Student: The target is a DNA repair protein from Enterobacterales, possibly shown here as a single domain, and the binder is a nanobody.
Target sequence: MAFPSPARDFVAAPLSIDSLCNIYSPTVYLFRATHSSRLEAIKHGAVLVIDRALTPRDGSIIAAALNGEFQIVRYRTIPRVHLEKLDHPEQRLALTDEEIADNGAGICFGVVTHILNETAPLEQ
Starting nanobody, with each chain numbered straight through from its first residue: EVQLVESGGGLVQAGGSLRLSCVASGITISRLVLAWYRQPPGNERDWVATIFGDRTVYADSVKGRFTVSRDNAKNTLYLQMNSLEPEDTATYYCWDQLYQIWGQGTLVTVSS

Structure prediction before any mutation:
């Protein structure tokens, strides 16, 4: 979510949350975090910026559809493709043989590129 | 003000088809994660399907029978339900992930 000063953004200054997060790209989506992650500094209610055009790499934080829920998890490639809970990497999430064969592409909705935490409400 | 309003429910015979609509106002749906849920009579609300970008995910109980789509020009989410069974009887709700809001629901009754 971007908060540019309206009067000052007219001066060919492209810097805004929208430009920094590449929000105008058709492949970028906003997602509300329903769970926190201490290790990744994600607060409950944060806005996550997710880019569907990116291919996950080992260590990527991704949005994945698991067991009827969208979850934010870590993508791993060694010893073979698997997913981990962000704060509990020892807890591997089971993937079917079909999901492993396509490197998780069928369940990966996109790579998280930015996290916007709200530390204080903007209005009452 | 973000609002979601479902419509299209009704009585349909087993094996039949029905299309539900969810019209959004106060926001543009093209970039939202949107979902359909259903609440069978006397039961808890169950997840049905989710659309996120160009991807859709379905509960096992509806795969192959239900299809989610959206029409960005009409700011409307659809649920096409085919091969309906009596166990599909429920109030169907749409839900928006970013604002965490629900519609009021639309009742679908599937008779045998």
Every structure and every change in binding discussed here comes from a computer model scoring predicted interfaces, not from a laboratory measurement. The first mutant is Q97V, in the binder's CDR3. What does it do?

Tutor: It is predicted to bind far worse, so the starting design remains the best design so far. In that design, the side chain of binder Q97 hydrogen-bonds to the backbone of target R32 and also lies against target F31 and R32, on an exposed strand. With V97 the model finds no placement it trusts, so there are no new contacts to compare. A likely reason is polarity: valine's side chain is purely hydrocarbon and cannot make the hydrogen bond that glutamine makes.

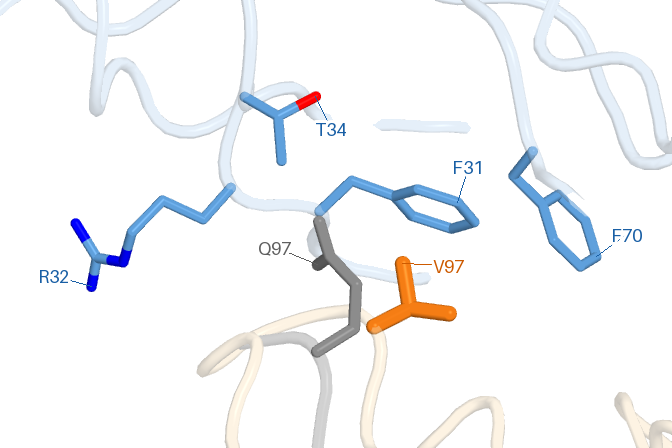
Close-up of Q97V, with the old side chain in gray, the new one in orange and target residues F31, R32, T34 and F70 in blue. In every panel, a dashed line is a polar contact in that particular model; only those that persist from model to model count as bonds in the text.

Student: Next is R55H+Q100K, which pairs a substitution in CDR2 with one in CDR3. How does that mutant fare?

Tutor: It underperforms the starting design in silico, and neither substitution is kept. Binder R55 begins with mixed surroundings. Its side chain hydrogen-bonds to the backbone of target A105, G106 and C108 and touches target F109, but its positive charge also sits close to that of target R52. H55 keeps only the contact with F109. At position 100, glutamine grazes target R32 and T34, while lysine grazes R32 alone. The lost hydrogen bonds may contribute, since histidine is shorter than arginine, but the two substitutions come together and neither can be blamed separately.

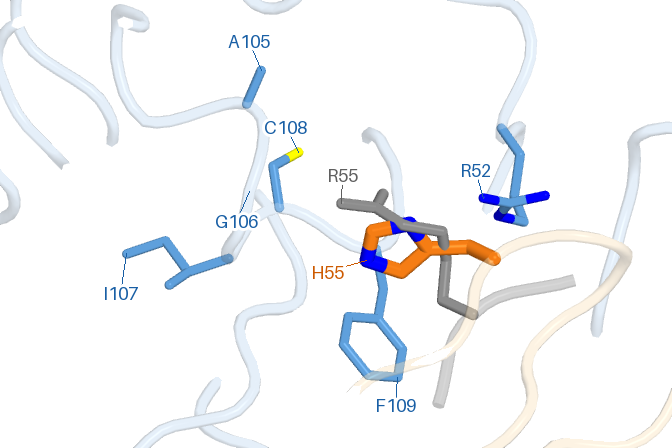
Close-up of R55H, with target residues R52, A105, G106, I107, C108 and F109.

Student: What if position 55 changes alone, as R55N?

Tutor: The modelled interaction gets stronger, and R55N is carried forward in the best design so far. The contacts do not make this obvious. N55 merely brushes target R52, so the arginine's hydrogen bonds to the A105, G106 and C108 backbone disappear, along with its contact with F109. The salt bridge between binder D54 and target R52 goes too. On the other side of the ledger, binder V33 now reaches target F109 and binder L98 reaches target F31. Asparagine is neutral, so it removes a like charge from beside R52, which may help, but the contact list does not settle the matter.

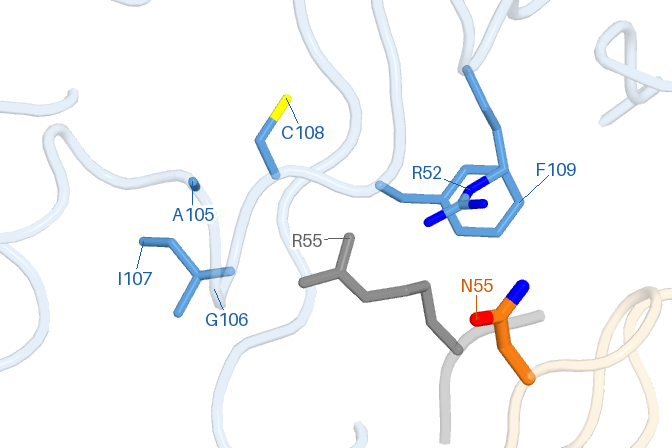
Close-up of R55N, with target residues R52, A105, G106, I107, C108 and F109.

Student: Now two neighbours in CDR2 change together: F52D+G53T. What is the prediction?

Tutor: The predicted effect is strongly negative, and the best design so far is unchanged. Before the change, binder F52 lies against target Y29, R52 and F109, while the backbone of binder G53 hydrogen-bonds to target Y29. Afterwards the model has no dependable placement for D52 or T53. One plausible inference is that a small, charged aspartate cannot replace a large aromatic ring beside Y29 and F109. The G53T substitution is not tested separately, so its share remains unknown.

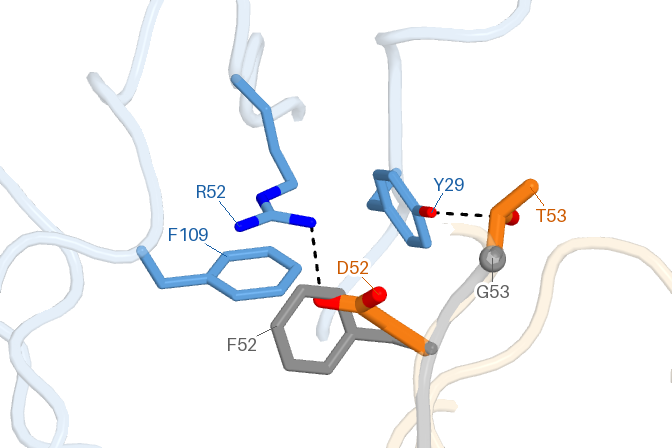
Close-up of F52D and G53T, with target residues Y29, R52 and F109.

Student: V33M+T50K changes a CDR1 residue and a CDR2 residue. Does that mutant bind better or worse?

Tutor: Neither, as far as the model can tell: the predicted effect is about neutral, and the mutant is not adopted. Binder V33 touches target Y29, F31, F70 and F109, whereas M33 keeps only F70. Binder T50 gives up its contact with F70, but the lysine side chain hydrogen-bonds to the backbone of target G68. Elsewhere, binder R31 gains a backbone-to-backbone hydrogen bond with target L30, and binder F52 reaches target F31 and I50. Gains and losses may roughly cancel, though the pair cannot show what either substitution does alone.

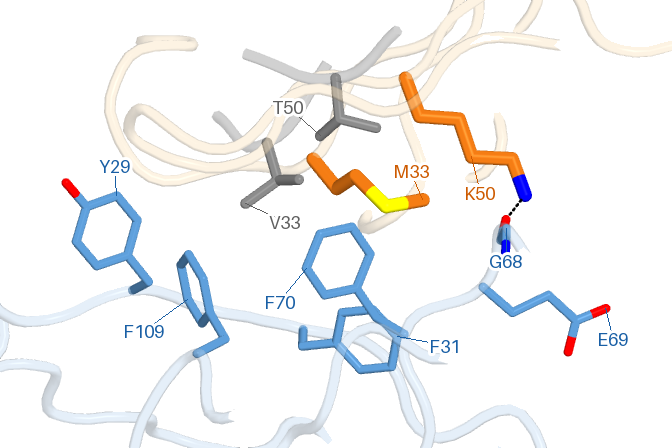
Close-up of V33M and T50K, with target residues Y29, F31, G68, E69, F70 and F109.

Student: Let's return to CDR3. What happens with L98Q?

Tutor: L98Q is predicted to destabilize the complex severely, so L98 stays. The leucine side chain rests on target L30 and F31, and the residue's backbone hydrogen-bonds to target R32. For Q98 the model offers no reliable placement. Since glutamine has a backbone too, the more likely problem is its side chain, which puts a polar group where a greasy one met L30 and F31.

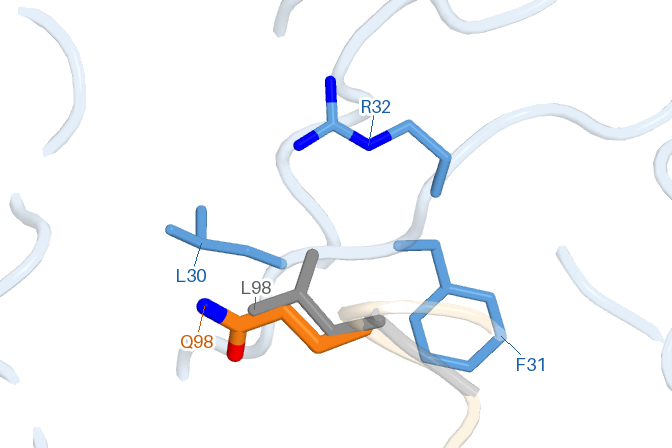
Close-up of L98Q, with target residues L30, F31 and R32.

Student: And R31H+L98I, with one substitution in CDR1 and a milder one at 98?

Tutor: This mutant is predicted to bind worse than the best design so far, which therefore keeps R31 and L98. The R31 side chain hydrogen-bonds to the backbone of target I23, S25 and V28. H31 retains only the bond to V28, although it adds a backbone-to-backbone one with L30. I98 looks well placed: it touches target L30, F31, R32 and V47 and preserves the backbone hydrogen bond to R32. Binder D54 also regains its salt bridge with target R52, but binder V33 loses F31 and binder Q100 loses R32. The reduced hydrogen bonding at 31 may matter, but the pairing leaves that unproven.

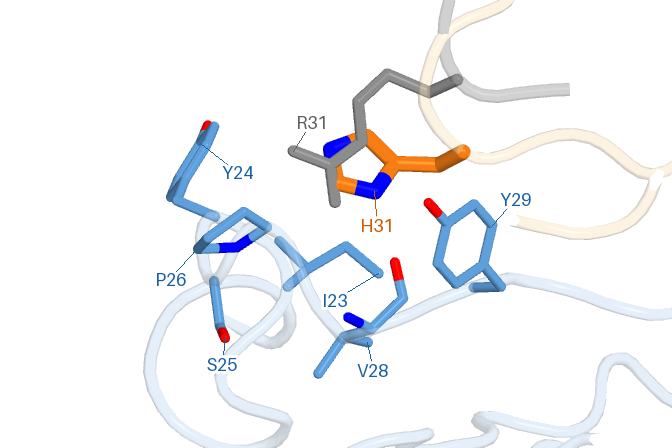
Close-up of R31H, with target residues I23, Y24, S25, P26, V28 and Y29.

Student: F52S+G53R revisits those two CDR2 neighbours with different chemistry. What does the model say?

Tutor: The modelled interaction gets much weaker, and F52 and G53 both remain. The contacts at stake are the phenylalanine's with target Y29, R52 and F109, plus the hydrogen bond from G53's backbone to Y29. Again, neither new residue has a placement worth trusting. Serine is small and polar, so the missing aromatic bulk at 52 is a reasonable suspect, but R53 arrives at the same time and could also be responsible.

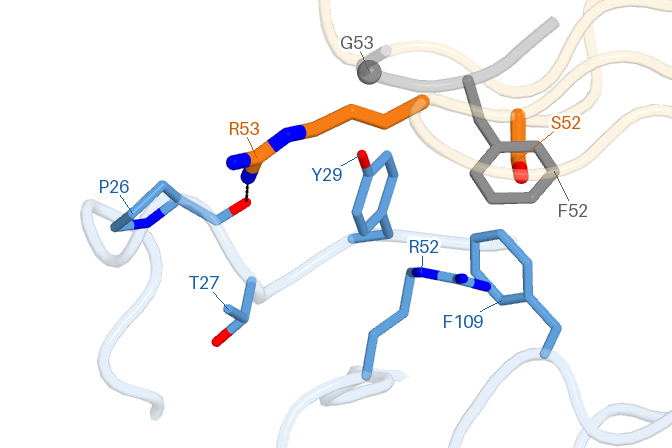
Close-up of F52S and G53R, with target residues P26, T27, Y29, R52 and F109.

Student: Next comes V57M+Q100E, at the far end of CDR2 and in CDR3. Is a larger side chain at 57 useful?

Tutor: Not in this combination: it underperforms in silico and is set aside. Binder V57 has no lasting contact in the best design so far, while M57 reaches target G68, E69 and F70. Binder Q100 rests on target R32, but E100 only skims it. The whole binder also shifts. R31 gains a backbone-to-backbone hydrogen bond with target L30, F52 gains F31, and D54 regains its salt bridge with R52. Meanwhile V33 loses F70 and F109, and L98 loses F31. Those lost hydrophobic contacts may outweigh the gains, but with two substitutions and a shifted pose, the cause stays open.

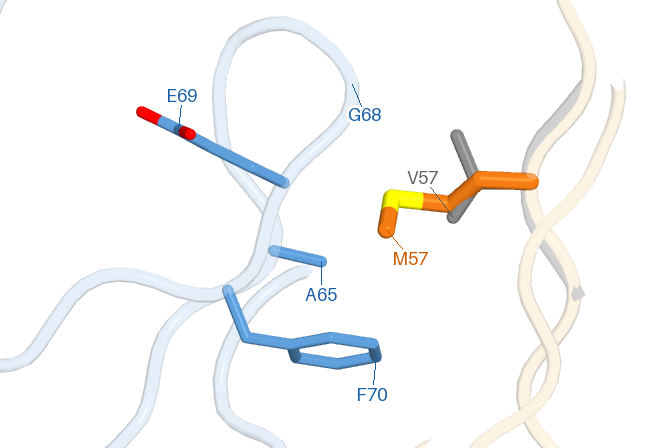
Close-up of V57M, with the old binder laid onto the new pose and target residues A65, G68, E69 and F70.

Student: What about putting leucine at both positions, V33L+V57L?

Tutor: This mutant outperforms the best design so far in silico, so both leucines are carried forward alongside N55. L33 touches target F31 and F70, giving up the valine's contacts with Y29 and F109. L57 meets target G68, E69 and F70, where V57 had nothing steady. R31 gains a backbone-to-backbone hydrogen bond with target L30, and F52 extends to F31 and I50, while Q100 lets go of R32. Extra hydrophobic contact is a fair guess at the reason. Still, M57 touched the same three target residues in a mutant that did worse, so contact at 57 cannot be the whole story, and the two leucines are never separated here.

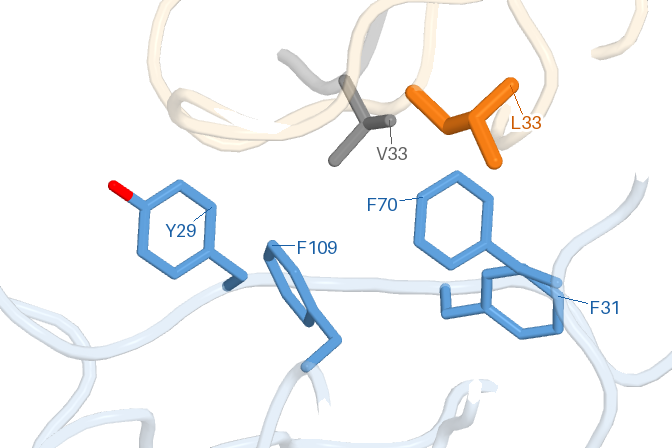
Close-up of V33L, with target residues Y29, F31, F70 and F109.

Student: L98Q can now be tried again on this improved background. Does the new setting change its effect?

Tutor: No, the predicted effect is still strongly negative, and L98 is retained. Here the leucine touches target L30, R32 and V47, with its backbone again hydrogen-bonded to R32. Q98 once more leaves the model without a credible placement. The same inference holds: a polar side chain is a poor substitute for leucine beside L30 and V47.

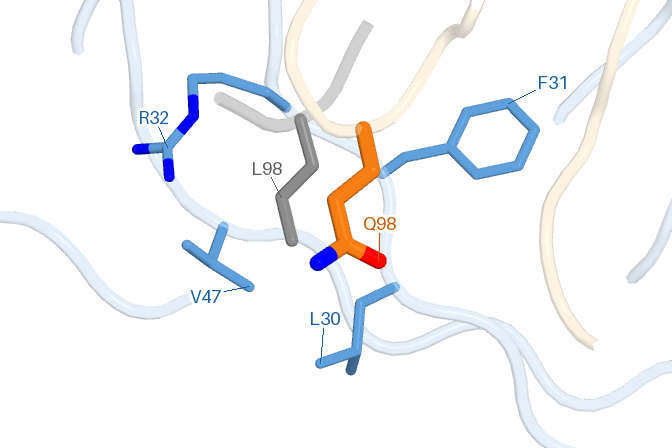
Close-up of L98Q on the updated background, with target residues L30, F31, R32 and V47.

Student: In CDR1, R31Q removes a positive charge. How much does that charge matter?

Tutor: Apparently little, since the mutant is predicted to bind about as well as the best design so far. It brings no gain, so R31 stays. The arginine side chain hydrogen-bonds to the backbone of target S25 and V28 and lies against P26 and Y29. Glutamine bonds to the backbone of I23 and V28 and touches V28 and Y29. Both keep the backbone-to-backbone hydrogen bond with L30. The likely explanation is that glutamine, though uncharged, can still hydrogen-bond to this loop and strand.

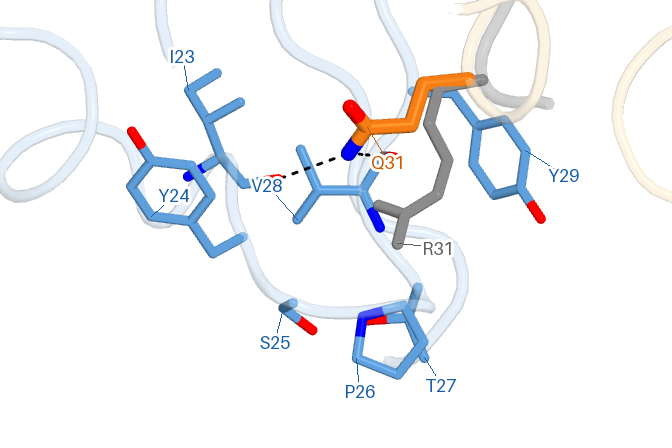
Close-up of R31Q, with target residues I23, Y24, S25, P26, T27, V28 and Y29.

Student: L32I+N55R makes a small change in CDR1 and restores the original arginine in CDR2. Which way does the prediction go?

Tutor: The mutant is predicted to stabilize the complex relative to the best design so far, and both I32 and R55 are carried forward. Position 32 only grazes target L30, with leucine or isoleucine. N55 hydrogen-bonds to target R52 and touches F70 and F109. R55 keeps those two phenylalanine contacts and adds side-chain hydrogen bonds to the backbone of G106 and C108, though its charge again sits near that of R52. Binder W47 loses G68, and L98's side chain loses R32. The new hydrogen bonds may help, but L32I arrives with them, so the credit cannot be assigned.

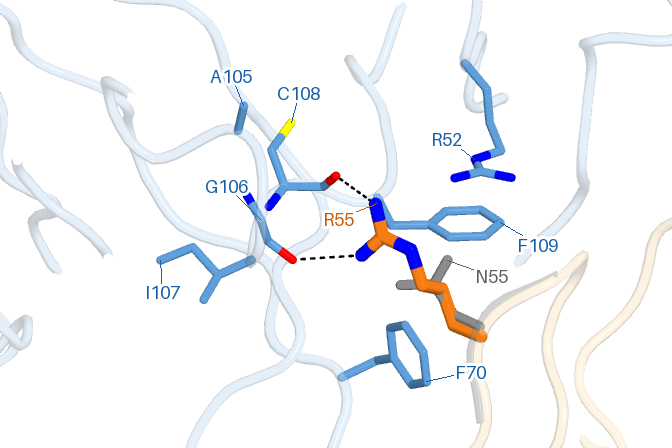
Close-up of N55R, with target residues R52, F70, A105, G106, I107, C108 and F109.

Student: Does R55 earn its place, then? Try R55V alone.

Tutor: The model sees no real difference, so R55V is not adopted. V55 still touches target F70 and F109, but it loses the hydrogen bonds to the G106 and C108 backbone, as well as the like charge near R52. Binder W47 recovers its contact with target G68. It seems that those two hydrogen bonds add little overall in this background.

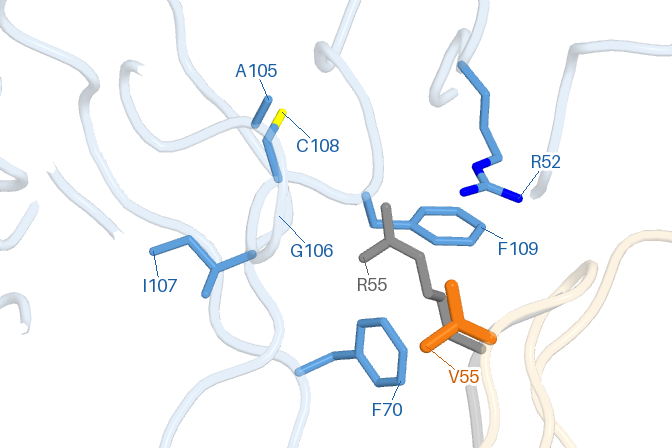
Close-up of R55V, with target residues R52, F70, A105, G106, I107, C108 and F109.

Student: F52W+Q97E keeps an aromatic residue at 52 but introduces an acid in CDR3. What follows?

Tutor: The complex is predicted to be weaker, and F52 and Q97 stay. On paper, little is lost. W52 keeps the phenylalanine's contacts with target Y29, F31, I50, F70 and F109 and adds A63. E97 still touches F31 and R32, and its side chain still hydrogen-bonds to the R32 backbone. The one listed loss is binder L57's contact with target G68. These contacts do not explain the result, and the pairing hides which substitution is responsible.

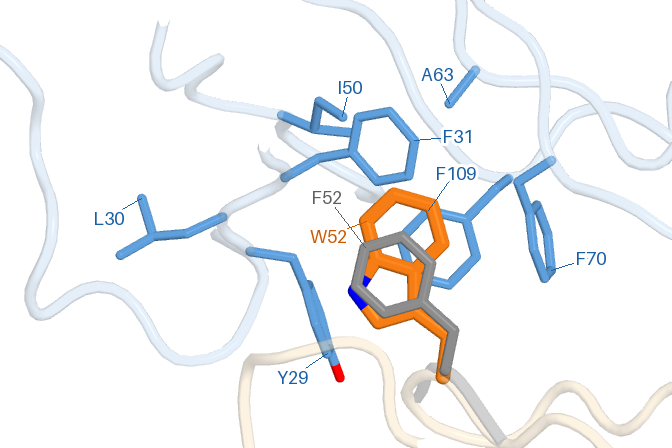
Close-up of F52W, with target residues Y29, L30, F31, I50, A63, F70 and F109.

Student: I32L+L57V puts back two residues from the starting design. Does the best design so far need the newer ones?

Tutor: At least one of them seems to help, because this mutant is predicted to bind worse. I32 and L57 are both kept. L32 actually makes fuller contact with target L30 than I32 does, and binder R31 gains a side-chain hydrogen bond to the I23 backbone. V57, however, touches only target G68, losing E69 and F70, and binder T50 loses F70 as well. The smaller valine's reduced contact may contribute, but the double substitution does not prove it.

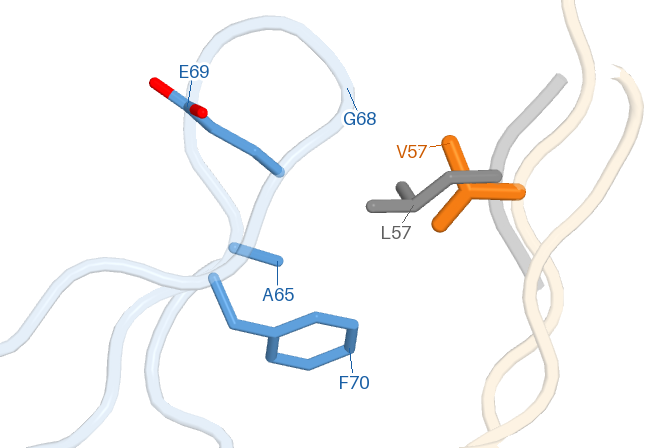
Close-up of L57V, with target residues A65, G68, E69 and F70.

Student: R31K keeps the positive charge in CDR1 but changes the group that carries it. Is that better or worse?

Tutor: It is about level with the best design so far in silico, so R31 remains. The lysine side chain hydrogen-bonds to the backbone of target I23, S25 and V28 and touches I23, but gives up the arginine's contacts with P26 and Y29. The backbone-to-backbone hydrogen bond with L30 survives, and binder W47 regains G68. As with glutamine, a side chain that can keep hydrogen-bonding here appears to be enough.

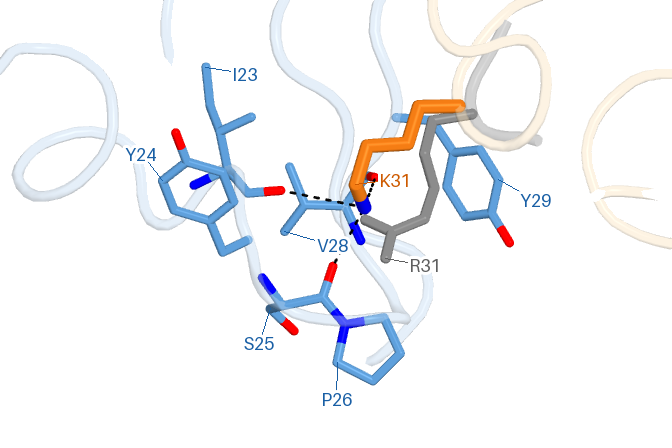
Close-up of R31K, with target residues I23, Y24, S25, P26, V28 and Y29.

Student: R55K+L98F also keeps a positive charge at 55, and it puts an aromatic ring at 98. What is the effect?

Tutor: There is no clear predicted change, and neither substitution is adopted. K55 remains near the like charge of target R52 and touches F109, but loses F70 and the hydrogen bonds to the G106 and C108 backbone. F98 touches target L30, R32 and V47 and keeps its backbone hydrogen bond to R32. Binder W47 also regains G68. Phenylalanine is hydrophobic like leucine, which may be why it is tolerated, although an effect at one position could be masking an opposite effect at the other.

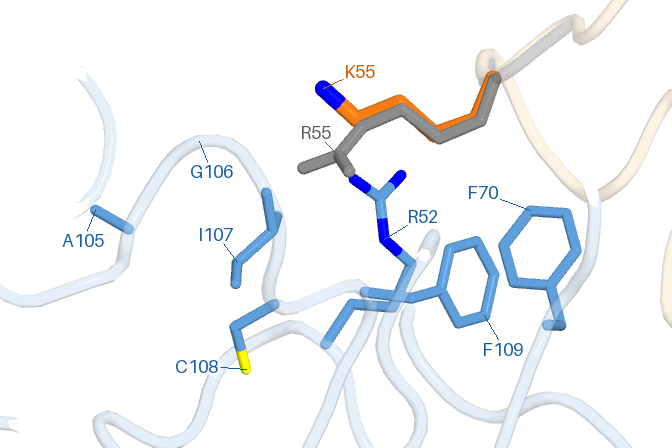
Close-up of R55K, with target residues R52, F70, A105, G106, I107, C108 and F109.

Student: Finally, R55K+L57P uses the same lysine with proline at the end of CDR2. Does that alter the picture?

Tutor: Again the predicted effect is roughly neutral, and the best design so far keeps R55 and L57. K55 holds on to target F70 and F109 but lacks the arginine's hydrogen bonds to G106 and C108. P57 touches only target G68, losing E69 and F70. Binder T50 also loses F70, and binder F52 loses I50. With that many contacts gone, a weaker prediction would be no surprise, so the contacts do not explain why the mutant holds level.

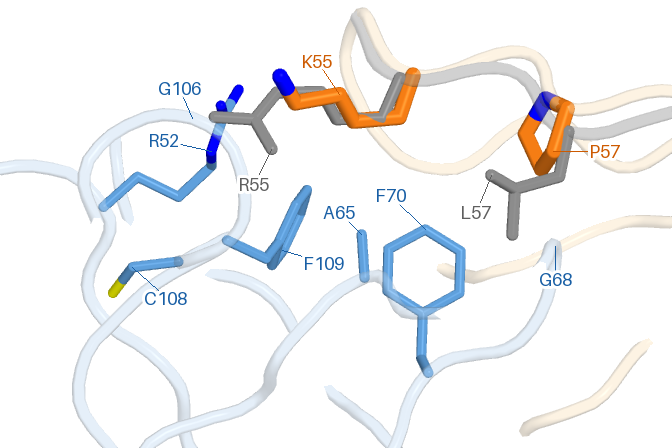
Close-up of R55K and L57P, with target residues R52, A65, G68, F70, G106, C108 and F109.

Student: Which design comes out on top, and how does it compare with the start?

Tutor: The best overall is the mutant that brought in L32I+N55R on top of V33L+V57L. Position 55 is back to its original arginine, so the net changes from the start are L32I, V33L and V57L. It is predicted to bind far better than the starting design, and the model is confident in its interface.
Final nanobody: EVQLVESGGGLVQAGGSLRLSCVASGITISRILLAWYRQPPGNERDWVATIFGDRTLYADSVKGRFTVSRDNAKNTLYLQMNSLEPEDTATYYCWDQLYQIWGQGTLVTVSS

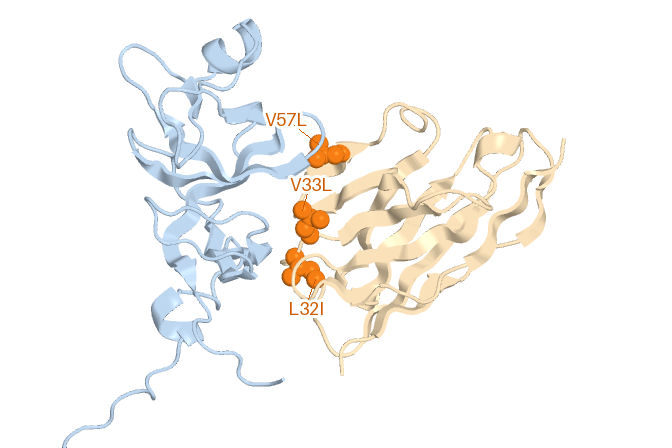
The whole final complex, with the target in pale blue, the binder in pale orange and the side chains that differ from the start as orange spheres.

Student: What does this target want from a binder?

Tutor: The predictions favor a hydrophobic, partly aromatic surface edged with well-placed hydrogen bonds. At 98, they favor a greasy side chain against target L30 and V47: glutamine fails badly on two backgrounds, phenylalanine is tolerated alongside R55K, and isoleucine appears only in a weaker double mutant. At 52, they favor phenylalanine, which meets target Y29, F31, I50, F70 and F109. Both mutants with a small polar or charged residue there collapse, though G53 changes each time, and tryptophan does not help when paired with Q97E.

At 97, glutamine suits the R32 backbone and valine is to be avoided; glutamate keeps the contacts, but its mutant is weaker. At 31, the side chain should be able to hydrogen-bond to the backbone around I23 to V28. Arginine, lysine and glutamine score alike, while histidine, tested only with L98I, looks less promising.

Leucines at 33 and 57 are favored as a pair, over target F31 and F70 and over G68, E69 and F70. Their separate value is unproven, and proline at 57 holds level alongside R55K. Position 55 is forgiving: arginine and valine score alike, lysine holds level in two double mutants, and asparagine even helps early on. Position 100 offers no clear lesson, since lysine and glutamate there appear only in weaker double mutants. Above all, the predictions advise against placing polar or charged groups where L98 and F52 meet the target's hydrophobic surface, and against giving up the hydrogen bond from Q97.